User: The target is the FAD-binding FR-type domain-containing protein from Candidatus Pacearchaeota archaeon, and the binder is an 80-residue minibinder.
Target sequence: MIKKKLHKFKSKILKTDYINKTTKHITISTPDDFDFYPGQFISIIITINGEELRRPYSIASSPRPNQLDLCIKILPNGKSTPTIAKLNEGDEIDVMGPMGTFIIKDQSLTKPITFISTGTGVAPFRSIITNLLEHNFEKPIILLTGYRYNDDILYEQAFKELTEKYPHFSYQRILSREGDRTGYVQILIDDNLNLESDYYICGLKDMVNSVKDHLAEKGIPKENIFFEKYD
Starting binder sequence: MTAKELLDAFLKESGYTEEDVRELGKFFKTQTSDPNDPEAKALKSLFVEFLRAQGIPVDEDDKSVYKILYEVLKEIEKLE

The two are predicted to dock like this:
């Protein structure tokens, strides 16, 4: 049973950078007693034209004192992300969290694990994978990511550094619209299929549904497939 | 178990306060509403885990979970 205290607090922007043309990496402050399980999310609470808007974002960092990272895609015509994009270091935001149940299941702690994401769906996996590796998880970990263009790739250098430090972690990505081998993550799944693995999937609804069906066709039992859909 | 007993057990096992559950559950308006809101979906998912830990067999898509959760949320409204 998940047991983390729910907080509602004012947070400060500690760092904010575009990491590609459309996506920001944002570090925010948290209270001394704030804690979470990797895979959980927080909600940013902002008021626009007298309306309170609440927007969930998966925590993109491993648990550490007094701060956490977020990975936020900026939609120029969106209701809230243009306002979030304008925040500078030292600005304050209202935050509620942690929330969510998309965390590593107890059964997975003794098995190989395969993580599959597209877009900002990689954010919870950056948190989970970093935490597992730093706490001496010994089974194979594979991260398979899909993007449209090279300019959409998120956190690749960080994952490559993890593969150099931890021999049982591997990272692969595929681009659907450029490069020598184009396609979707299912190609990487077939290259790396492990019937003993648990599978964690995060990203847009259509990708998640398609990958679930693909894994089932390959013989992966439903009870070994976990997912979170971004809408 | 009564809705009150379920609420008390849920607060104890989750570590959430009554205010936390009120905040997350404020978008549940009827016994049969399926929440589109991620915060409400997170509360539902946690409540499913709680029911299973209590030995109550539930499917995640079972509409009966919404009815039970709604009755628990009504107990919180009585405490105001």
């Amino acid at each position: 049973m998940i047991k983390k205290k729910l907080h509602k607090f004012k947070s400060k922007i500690l760092k904010t950078d575009y990491i590609n043309k459309t996506t920001k990496h944002i570090t925010i402050s948290t209270p001394d007693d704030f804690d979470f399980y990797p895979g959980q999310f927080i909600s940013i609470i902002i008021t626009i034209n007298g309306e309170e808007l609440r927007r969930p974002y998966s925590i993109a960092s491993s648990p550490r004192p007094n701060q956490l990272d977020l990975c936020i895609k900026i939609l120029p015509n969106g209701k809230s992300t243009p306002t979030i994009a304008k925040l500078n270091e030292g600005d304050e935001i209202d935050v509620m969290g942690p929330m969510g149940t998309f965390i590593i299941k107890d059964q997975s702690l003794t098995k190989p694990i395969t993580f599959i994401s597209t877009g900002t769906g990689v954010a919870p996996f950056r948190s989970i994978i970093t935490n597992l590796l730093e706490h001496n998880f010994e089974k194979p970990i594979i991260l398979l990511t899909g993007y449209r263009y090279n300019d959409d790739i998120l956190y690749e250098q960080a994952f490559k550094e993890l593969t150099e430090k931890y021999p049982h972690f591997s990272y692969q990505r595929i681009l659907s619209r450029e490069g020598d081998r184009t396609g979707y993550v299912q190609i990487l799944i077939d290259d790396n299929l492990n019937l003993e693995s648990d599978y964690y999937i995060c990203g847009l609804k259509d990708m998640v549904n398609s990958v679930k069906d693909h894994l089932a066709e390959k013989g992966i039992p439903k009870e070994n497939i976990f997912f979170e859909k971004y809408d | 178990m009564t809705a009150k007993e379920l609420l008390d057990a849920f607060l104890k096992e989750s570590g959430y306060t009554e205010e936390d559950v009120r905040e997350l559950g404020k978008f549940f308006k009827t016994q049969t509403s399926d929440p589109n809101d991620p915060e409400a979906k997170a509360l539902k998912s946690l409540f499913v885990e709680f029911l299973r830990a209590q030995g109550i067999p539930v499917d995640e898509d079972d509409k009966s979970v919404y009815k039970i959760l709604y009755e628990v949320l009504k107990e919180i409204e009585k405490l105001e």
All structures and binding effects discussed here come from computer modelling; none has been measured. Taking the starting binder as the working design, what does the variant Tyr16→Leu/Phe50→Tyr do?

Reply: This variant is predicted to be deleterious, so the working design stays as it is. In the binder, Tyr16 sits in the loop after helix 1 and only grazes the target's Lys4 and Pro98. Phe50, on helix 3, lies against the target's Met1. With both mutations in place, the model no longer gives a trustworthy placement of the binder. One possible reason is that tyrosine brings a polar hydroxyl to a spot where phenylalanine met a nonpolar methionine. The two mutations came together, so neither can be blamed alone.

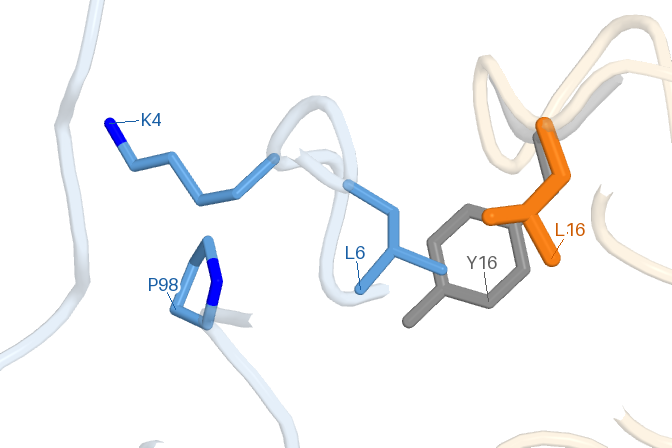
Close-up of Tyr16→Leu laid onto the earlier design's pose, with the old side chain in gray, the new one in orange and target residues Lys4, Leu6 and Pro98 in blue. Here and below, any dashes link polar atoms that lie close in one sampled model; only those that persist from model to model count as bonds in the text.

User: What about Ser14→Ala/Ser45→Lys/Leu73→Ile?

Reply: The triple variant is predicted to be deleterious, and none of its mutations is kept. Binder Ser14, on helix 1, makes light contact with the target's Met1, Ile2 and Lys3. Ser45, on helix 3, just reaches the target's Thr101, and Leu73, on helix 4, has no lasting contact with the target at all. The variant's pose is too uncertain to read new contacts from. Since the old contacts were so slight, they don't explain the result. A positive lysine may simply be a poor match for a target surface already rich in lysines, but the three changes can't be separated.

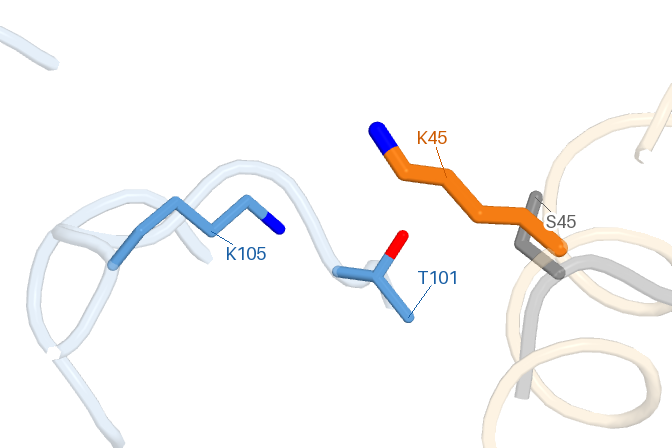
Close-up of Ser45→Lys laid onto the earlier design's pose, with target residues Thr101 and Lys105.

User: Next, Glu39→Ile by itself.

Reply: Glu39→Ile is predicted to be beneficial, and it becomes part of the working design. Residue 39 is on the binder's helix 3. As glutamate it forms a hydrogen bond with the target's Ser43 and a salt bridge with the target's Arg54, while also touching Met96 and Met99. Isoleucine gives up both polar interactions but still rests against all four residues. The gain probably reflects a nonpolar side chain suiting the two methionines, enough in the prediction to outweigh the lost salt bridge.

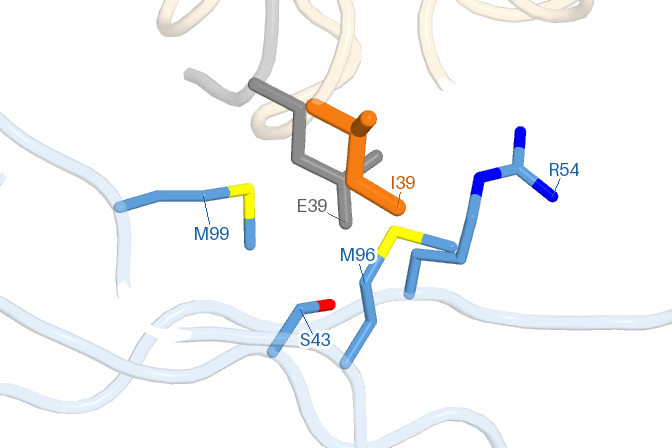
Close-up of Glu39→Ile, with target residues Ser43, Arg54, Met96 and Met99.

User: On that working design, how does Phe10→Ala/Ile39→Ala/Phe50→Tyr fare?

Reply: It is predicted to be strongly deleterious, and the working design keeps Phe10, Ile39 and Phe50. Phe10 on helix 1 and Phe50 on helix 3 both cover the target's Met1, while Ile39 contacts the target's Ser43, Arg54, Met96 and Met99. The model finds no reliable way to dock the variant. Alanine is much smaller than phenylalanine or isoleucine, so a likely cause is lost nonpolar surface at two contact positions. How much each of the three mutations contributes remains unknown.

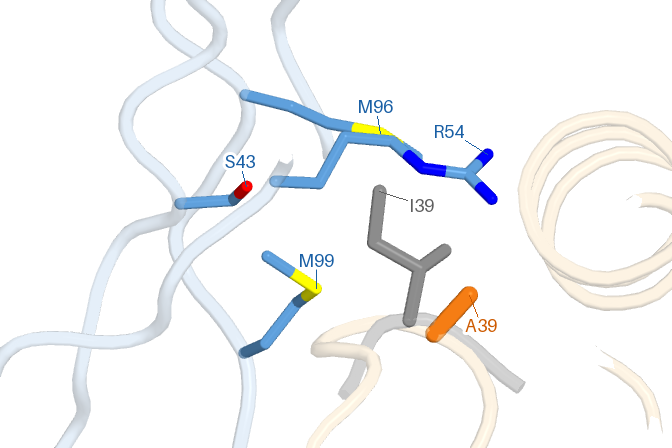
Close-up of Ile39→Ala, with target residues Ser43, Arg54, Met96 and Met99.

User: And Tyr16→His/Phe27→Tyr?

Reply: This pair is predicted to be strongly deleterious and is not carried forward. Tyr16 still makes only light contact with the target's Lys4 and Pro98. Phe27, on the binder's helix 2, has more to lose, because it lies against the target's Arg54 and Met96. The predicted complex becomes unreliable when both change. Both replacements are more polar than what they replace, which may suit these largely nonpolar contacts less well, though the pair doesn't show which one matters.

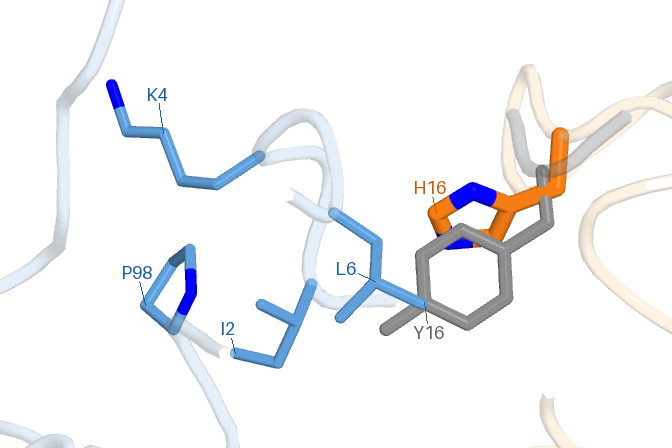
Close-up of Tyr16→His laid onto the earlier design's pose, with target residues Ile2, Lys4, Leu6 and Pro98.

User: What does Leu46→Arg do?

Reply: Alone, this mutation is predicted to be strongly deleterious, so Leu46 stays. The residue is on helix 3 and packs on the target's Met1. With arginine there, the binder's position can't be predicted with confidence. The plausible reason is charge: a positive arginine replaces a nonpolar leucine beside a nonpolar methionine, on a stretch of target that already carries several lysines. As the only change made, it ties the predicted loss directly to position 46.

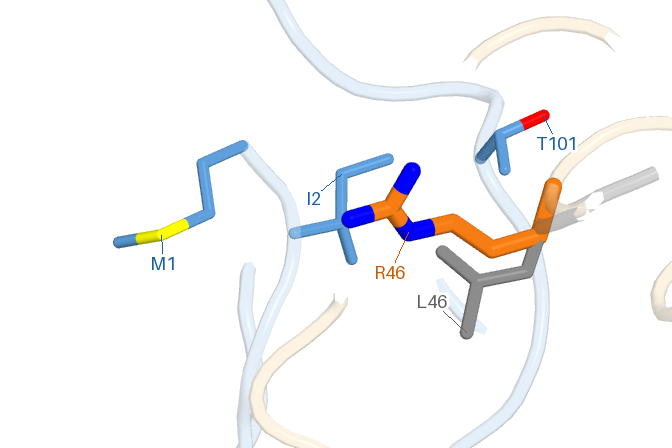
Close-up of Leu46→Arg, with target residues Met1, Ile2 and Thr101.

User: How about Pro38→Thr?

Reply: Pro38→Thr is predicted to be deleterious, and proline remains. Position 38 is on helix 3, where proline touches the target's Arg54 and Pro56. Here the variant does have a readable pose: Thr38 contacts the target's Arg55 and Pro56 instead, and the binder's Asp34 picks up a salt bridge with Arg55. That new salt bridge doesn't rescue the prediction, and the listed contacts don't make clear why the variant is worse.

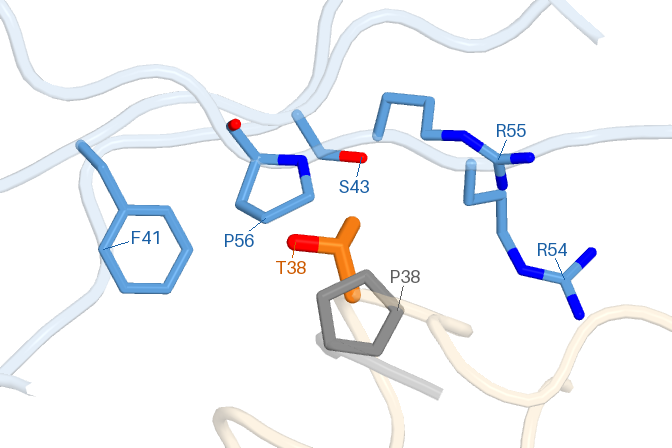
Close-up of Pro38→Thr, with target residues Phe41, Ser43, Arg54, Arg55 and Pro56.

User: Then Asp20→Met/Phe27→Trp?

Reply: The double variant is predicted to be strongly deleterious, leaving the working design unchanged. Both residues belong to the binder's helix 2. Asp20 has slight contact with the target's Leu6, while Phe27 covers the target's Arg54 and Met96. No dependable pose comes out for the variant. Tryptophan is nonpolar enough for this site but bulkier than phenylalanine, so crowding is one possible explanation. The methionine at 20 could equally be involved.

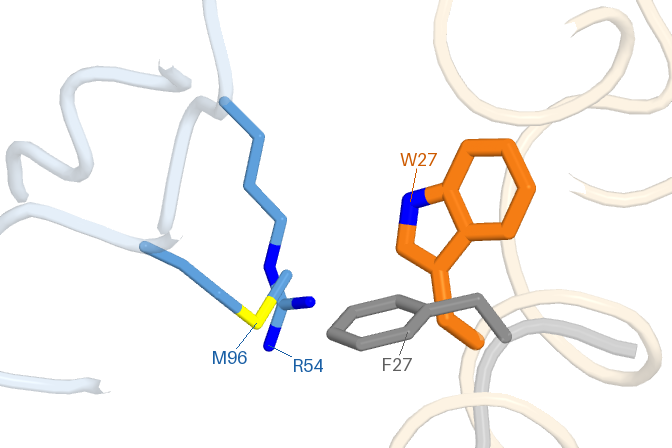
Close-up of Phe27→Trp, with target residues Arg54 and Met96.

User: Glu13→Ala/Asp20→Pro?

Reply: That combination is predicted to be strongly deleterious, and neither mutation is retained. Glu13, on helix 1, brushes the target's Met1, and Asp20, on helix 2, brushes the target's Leu6. Such weak contacts can't account for so large a drop, or for the loss of a credible pose. The cause may lie inside the binder: proline lacks the backbone hydrogen that helices normally use for their own bonding, so it may disturb helix 2. That remains a guess while Glu13→Ala is also present.

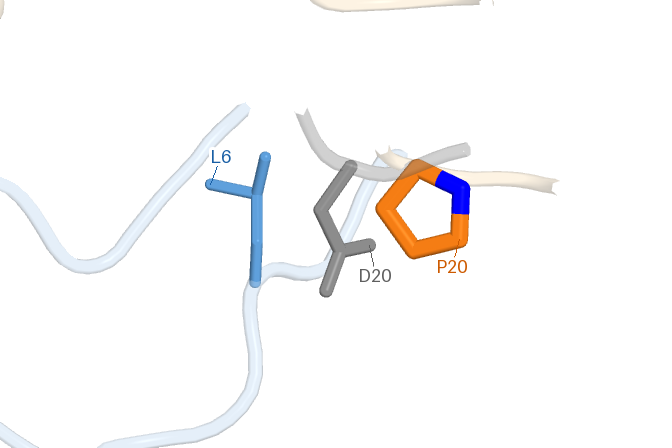
Close-up of Asp20→Pro laid onto the earlier design's pose, with target residue Leu6.

User: What happens with Glu23→His/Asp37→Glu/Ala42→Met?

Reply: This variant is predicted to be strongly deleterious, so all three positions keep their residues. Glu23, on helix 2, forms a salt bridge with the target's Lys8. Asp37, in the loop before helix 3, contacts and pairs its charge with the target's Arg54. Ala42, on helix 3, sits against the target's Met99. The variant's placement is not predicted reliably. Glutamate at 37 preserves the negative charge, whereas histidine at 23 gives up the one facing Lys8, which may be part of the loss. The larger methionine at 42 is another untested suspect.

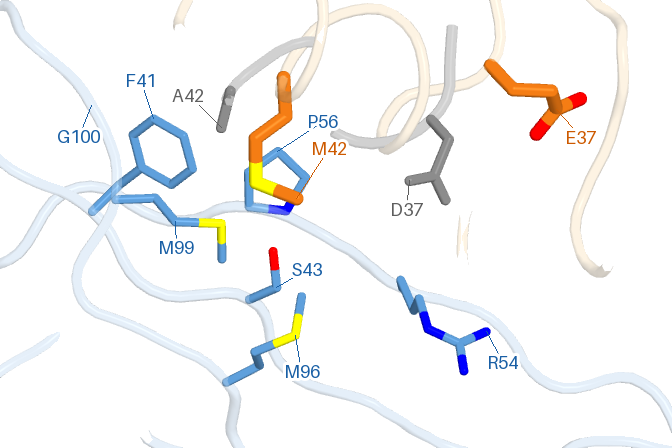
Close-up of Ala42→Met and Asp37→Glu, with target residues Phe41, Ser43, Arg54, Pro56, Met96, Met99 and Gly100.

User: Now Asp20→Asn/Pro38→Arg.

Reply: The pair is predicted to be strongly beneficial, and both mutations enter the working design. At position 38, proline touched only the target's Arg54 and Pro56. Arginine contacts Phe41, Pro56 and Tyr230, forms a salt bridge with Glu228, and hydrogen-bonds to Ser58 and the backbone of Pro56, all on the target. On helix 2, Asn20 now packs on the target's Leu6 and its side chain hydrogen-bonds to that residue's backbone.

Helix 1 also draws closer. The backbone of Lys12 bonds to the target's Lys3, Ser14 and the target's Lys4 pair backbone to backbone, and Glu13 packs on Met1. In exchange, Asp37 loses its salt bridge with Arg54, and Ile39 loses contact with Ser43 and Met96. Arginine's positive charge meeting the target's negative Glu228 is a likely contributor, but the pair doesn't reveal how the gain is shared.

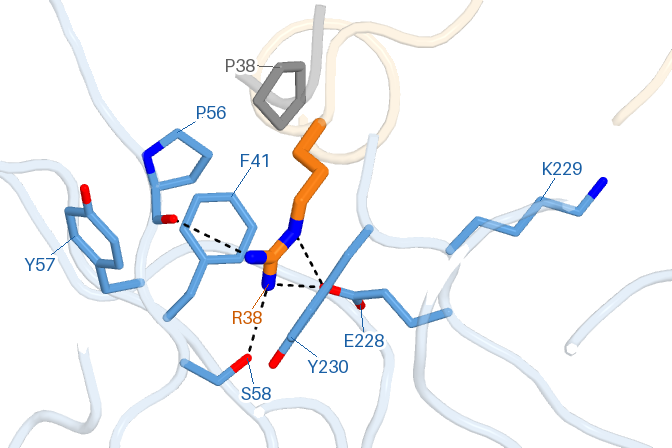
Close-up of Pro38→Arg, the old binder laid onto the new pose, with target residues Phe41, Pro56, Tyr57, Ser58, Glu228, Lys229 and Tyr230.

User: With those in place, what does Ile39→Glu do?

Reply: It is predicted to be neutral, so the working design keeps Ile39. The isoleucine was resting on the target's Phe41, Arg54 and Met99. Glutamate restores the hydrogen bond to Ser43 and the salt bridge with Arg54, and still touches Met99. Elsewhere, binder Glu49 gains contact with the target's Thr101, while Phe27 lets go of Arg54 and Arg38 loses its bond to the backbone of Pro56. These gains and losses may roughly cancel, which would fit a site able to accept either a nonpolar or a negative side chain.

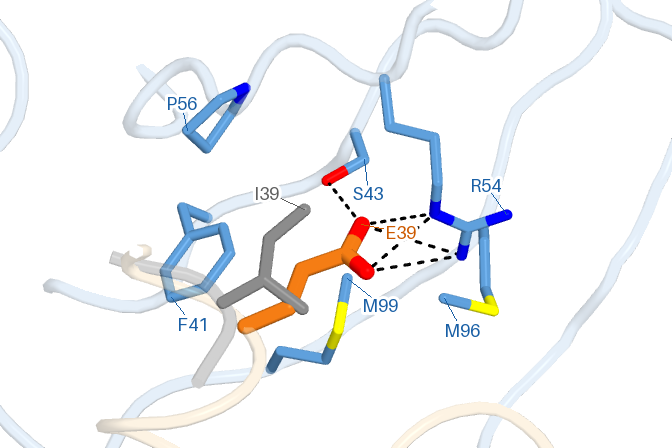
Close-up of Ile39→Glu, with target residues Phe41, Ser43, Arg54, Pro56, Met96 and Met99.

User: And Phe10→Tyr/Asn20→Lys/Arg38→Ile?

Reply: This variant is predicted to be strongly deleterious; Phe10, Asn20 and Arg38 all stay. Phe10 packs on the target's Met1, Asn20 holds the backbone of Leu6, and Arg38 has its network around Glu228, Ser58, Pro56, Phe41 and Tyr230. The model can't place the variant with confidence. Isoleucine has no charge to offer Glu228 and can't form side-chain hydrogen bonds, a sensible partial explanation. Still, the other two positions also make contacts, so the blame stays shared.

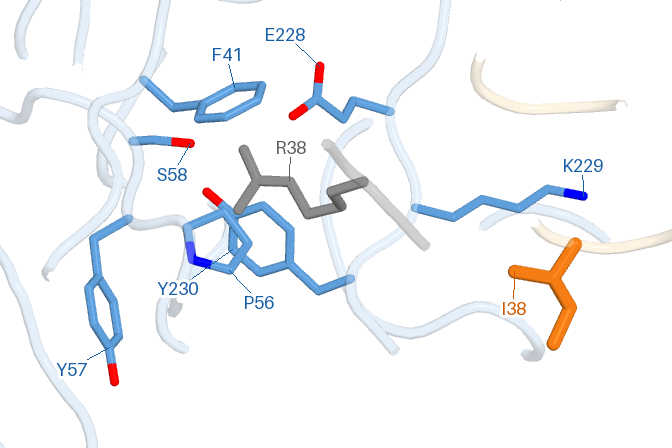
Close-up of Arg38→Ile laid onto the earlier design's pose, with target residues Phe41, Pro56, Tyr57, Ser58, Glu228, Lys229 and Tyr230.

User: How does Lys12→Tyr/Arg38→Ile/Glu49→Trp compare?

Reply: It is predicted to be strongly deleterious, and the working design is unaltered. Lys12 bonds to the target's Lys3 through its own backbone, so its side chain isn't the recorded contact. Glu49, on helix 3, packs on the target's Met1, and its side chain hydrogen-bonds to the backbone of Ile2. Arg38 again gives up its polar partners. No pose worth interpreting results. Losing the arginine's charge opposite Glu228 may contribute here too, alongside whatever the bulky tryptophan and tyrosine do.

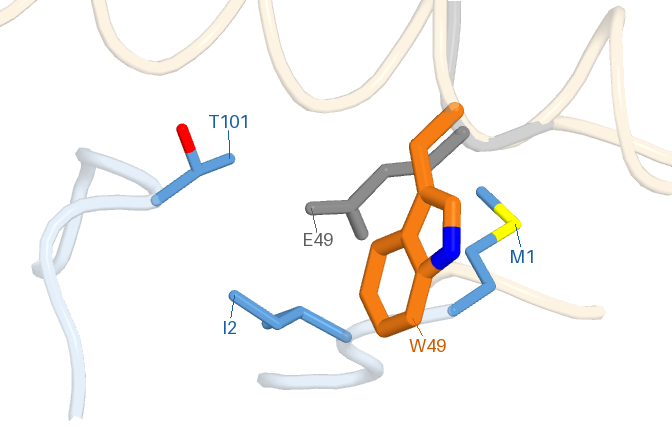
Close-up of Glu49→Trp laid onto the earlier design's pose, with target residues Met1, Ile2 and Thr101.

User: What about Phe50→Leu alone?

Reply: Phe50→Leu is predicted to be neutral, and phenylalanine is kept. Both side chains pack on the target's Met1, and no other contact changes. Leucine is smaller and has no aromatic ring, but it is also nonpolar, which seems to be enough at this position.

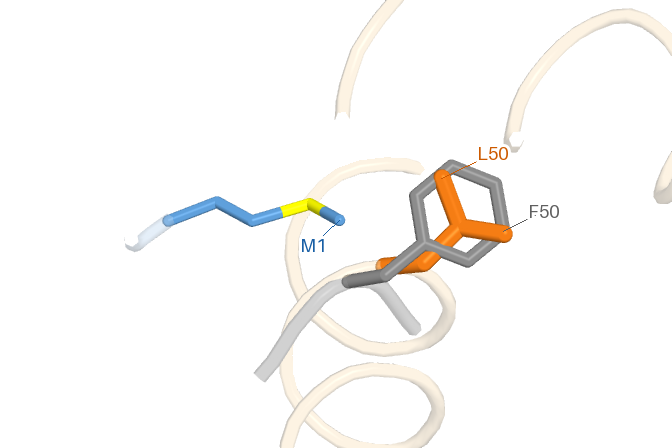
Close-up of Phe50→Leu, with target residue Met1.

User: And Phe10→Tyr/Phe50→Met?

Reply: The pair is predicted to be strongly deleterious and is left out. This time the pose can be read. Tyr10 has no lasting contact with the target, and Met50 only skims Met1, so the cover that two phenylalanines gave this residue is mostly gone. Glu13 also leaves Met1, Ser14 loses its backbone pairing with Lys4, and Ile39 no longer touches Arg54. New contacts from Glu23 to Met96 and from Ala42 to Met99 don't compensate. Tyrosine's polar hydroxyl may be unwelcome beside Met1, though the share of each mutation is unresolved.

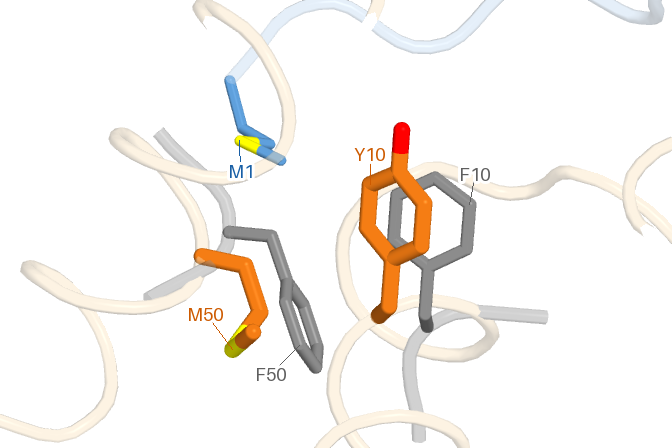
Close-up of Phe50→Met and Phe10→Tyr, with target residue Met1.

User: Phe27→Ile/Ile39→Glu/Leu79→Val?

Reply: This triple variant is predicted to be beneficial, and all three mutations join the working design. Ile27 keeps the contact with the target's Arg54 that Phe27 had. Glu39 touches Phe41, Arg54 and Met99 as isoleucine did, and adds a hydrogen bond to Ser43 and a salt bridge with Arg54. Position 79, on helix 4, has no steady target contact before or after.

Nearby, Glu23 gains contact with Met96 and Arg38 with Glu228, while Leu24 loses Met96 and Arg38 loses its bond to the backbone of Pro56. Glutamate's negative charge beside Arg54 is a reasonable part of the explanation. Yet the same mutation at 39 was neutral alone, so the gain seems to depend on its companions, in a way these contacts don't settle.

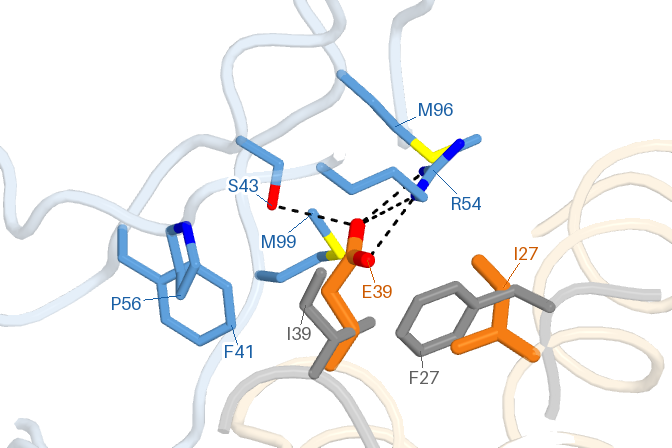
Close-up of Ile39→Glu and Phe27→Ile, with target residues Phe41, Ser43, Arg54, Pro56, Met96 and Met99.

User: Which design is the overall best, and how does it differ from the start?

Reply: It is the working design after that triple variant, predicted to be far better than the starting binder and modelled with a confident interface. It differs by Asp20→Asn, Phe27→Ile, Pro38→Arg and Leu79→Val; position 39 has returned to its original glutamate.
Final binder sequence: MTAKELLDAFLKESGYTEENVRELGKIFKTQTSDPNDREAKALKSLFVEFLRAQGIPVDEDDKSVYKILYEVLKEIEKVE

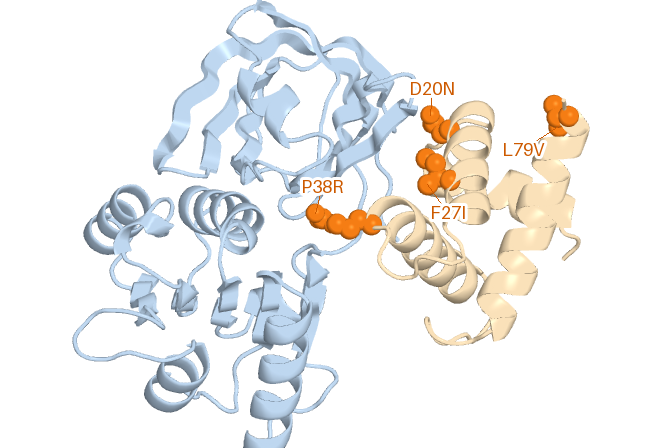
The whole final complex, with the target in pale blue, the binder in pale orange and the side chains that differ from the start as orange spheres.

User: So what does this target want from a binder?

Reply: The predictions favor a nonpolar patch over the target's Met1, flanked by well-matched charges. Binder positions 10, 46 and 50 form that patch. Leucine at 46 has the clearest support, since arginine alone is strongly unfavorable there. Position 50 accepts phenylalanine or leucine. Phenylalanine is the safer choice at 10, because alanine and tyrosine appear only in losing combinations.

Position 38 favors arginine, which can reach the target's Glu228, Ser58, Phe41, Pro56 and Tyr230. Threonine was worse than proline there, and isoleucine twice appeared in strongly unfavorable combinations. Arginine's own success came together with Asn20, a polar residue suited to the backbone of Leu6, so the credit is shared.

Position 39, facing Arg54, Ser43 and Met99, tolerates isoleucine or glutamate, and which is better depends on the surrounding design. Glu23 suits the positive Lys8 and Arg54, and Glu49 suits the backbone of Ile2. At 27, isoleucine belongs to a winning combination, while tyrosine and tryptophan belong to losing ones.

The things to avoid are a positive charge against Met1, loss of the arginine at 38 and, more tentatively, proline at 20 or a large side chain at 42. One weakness remains untested: binder Asp34 lies close to the target's Asp231, and two negative charges should repel.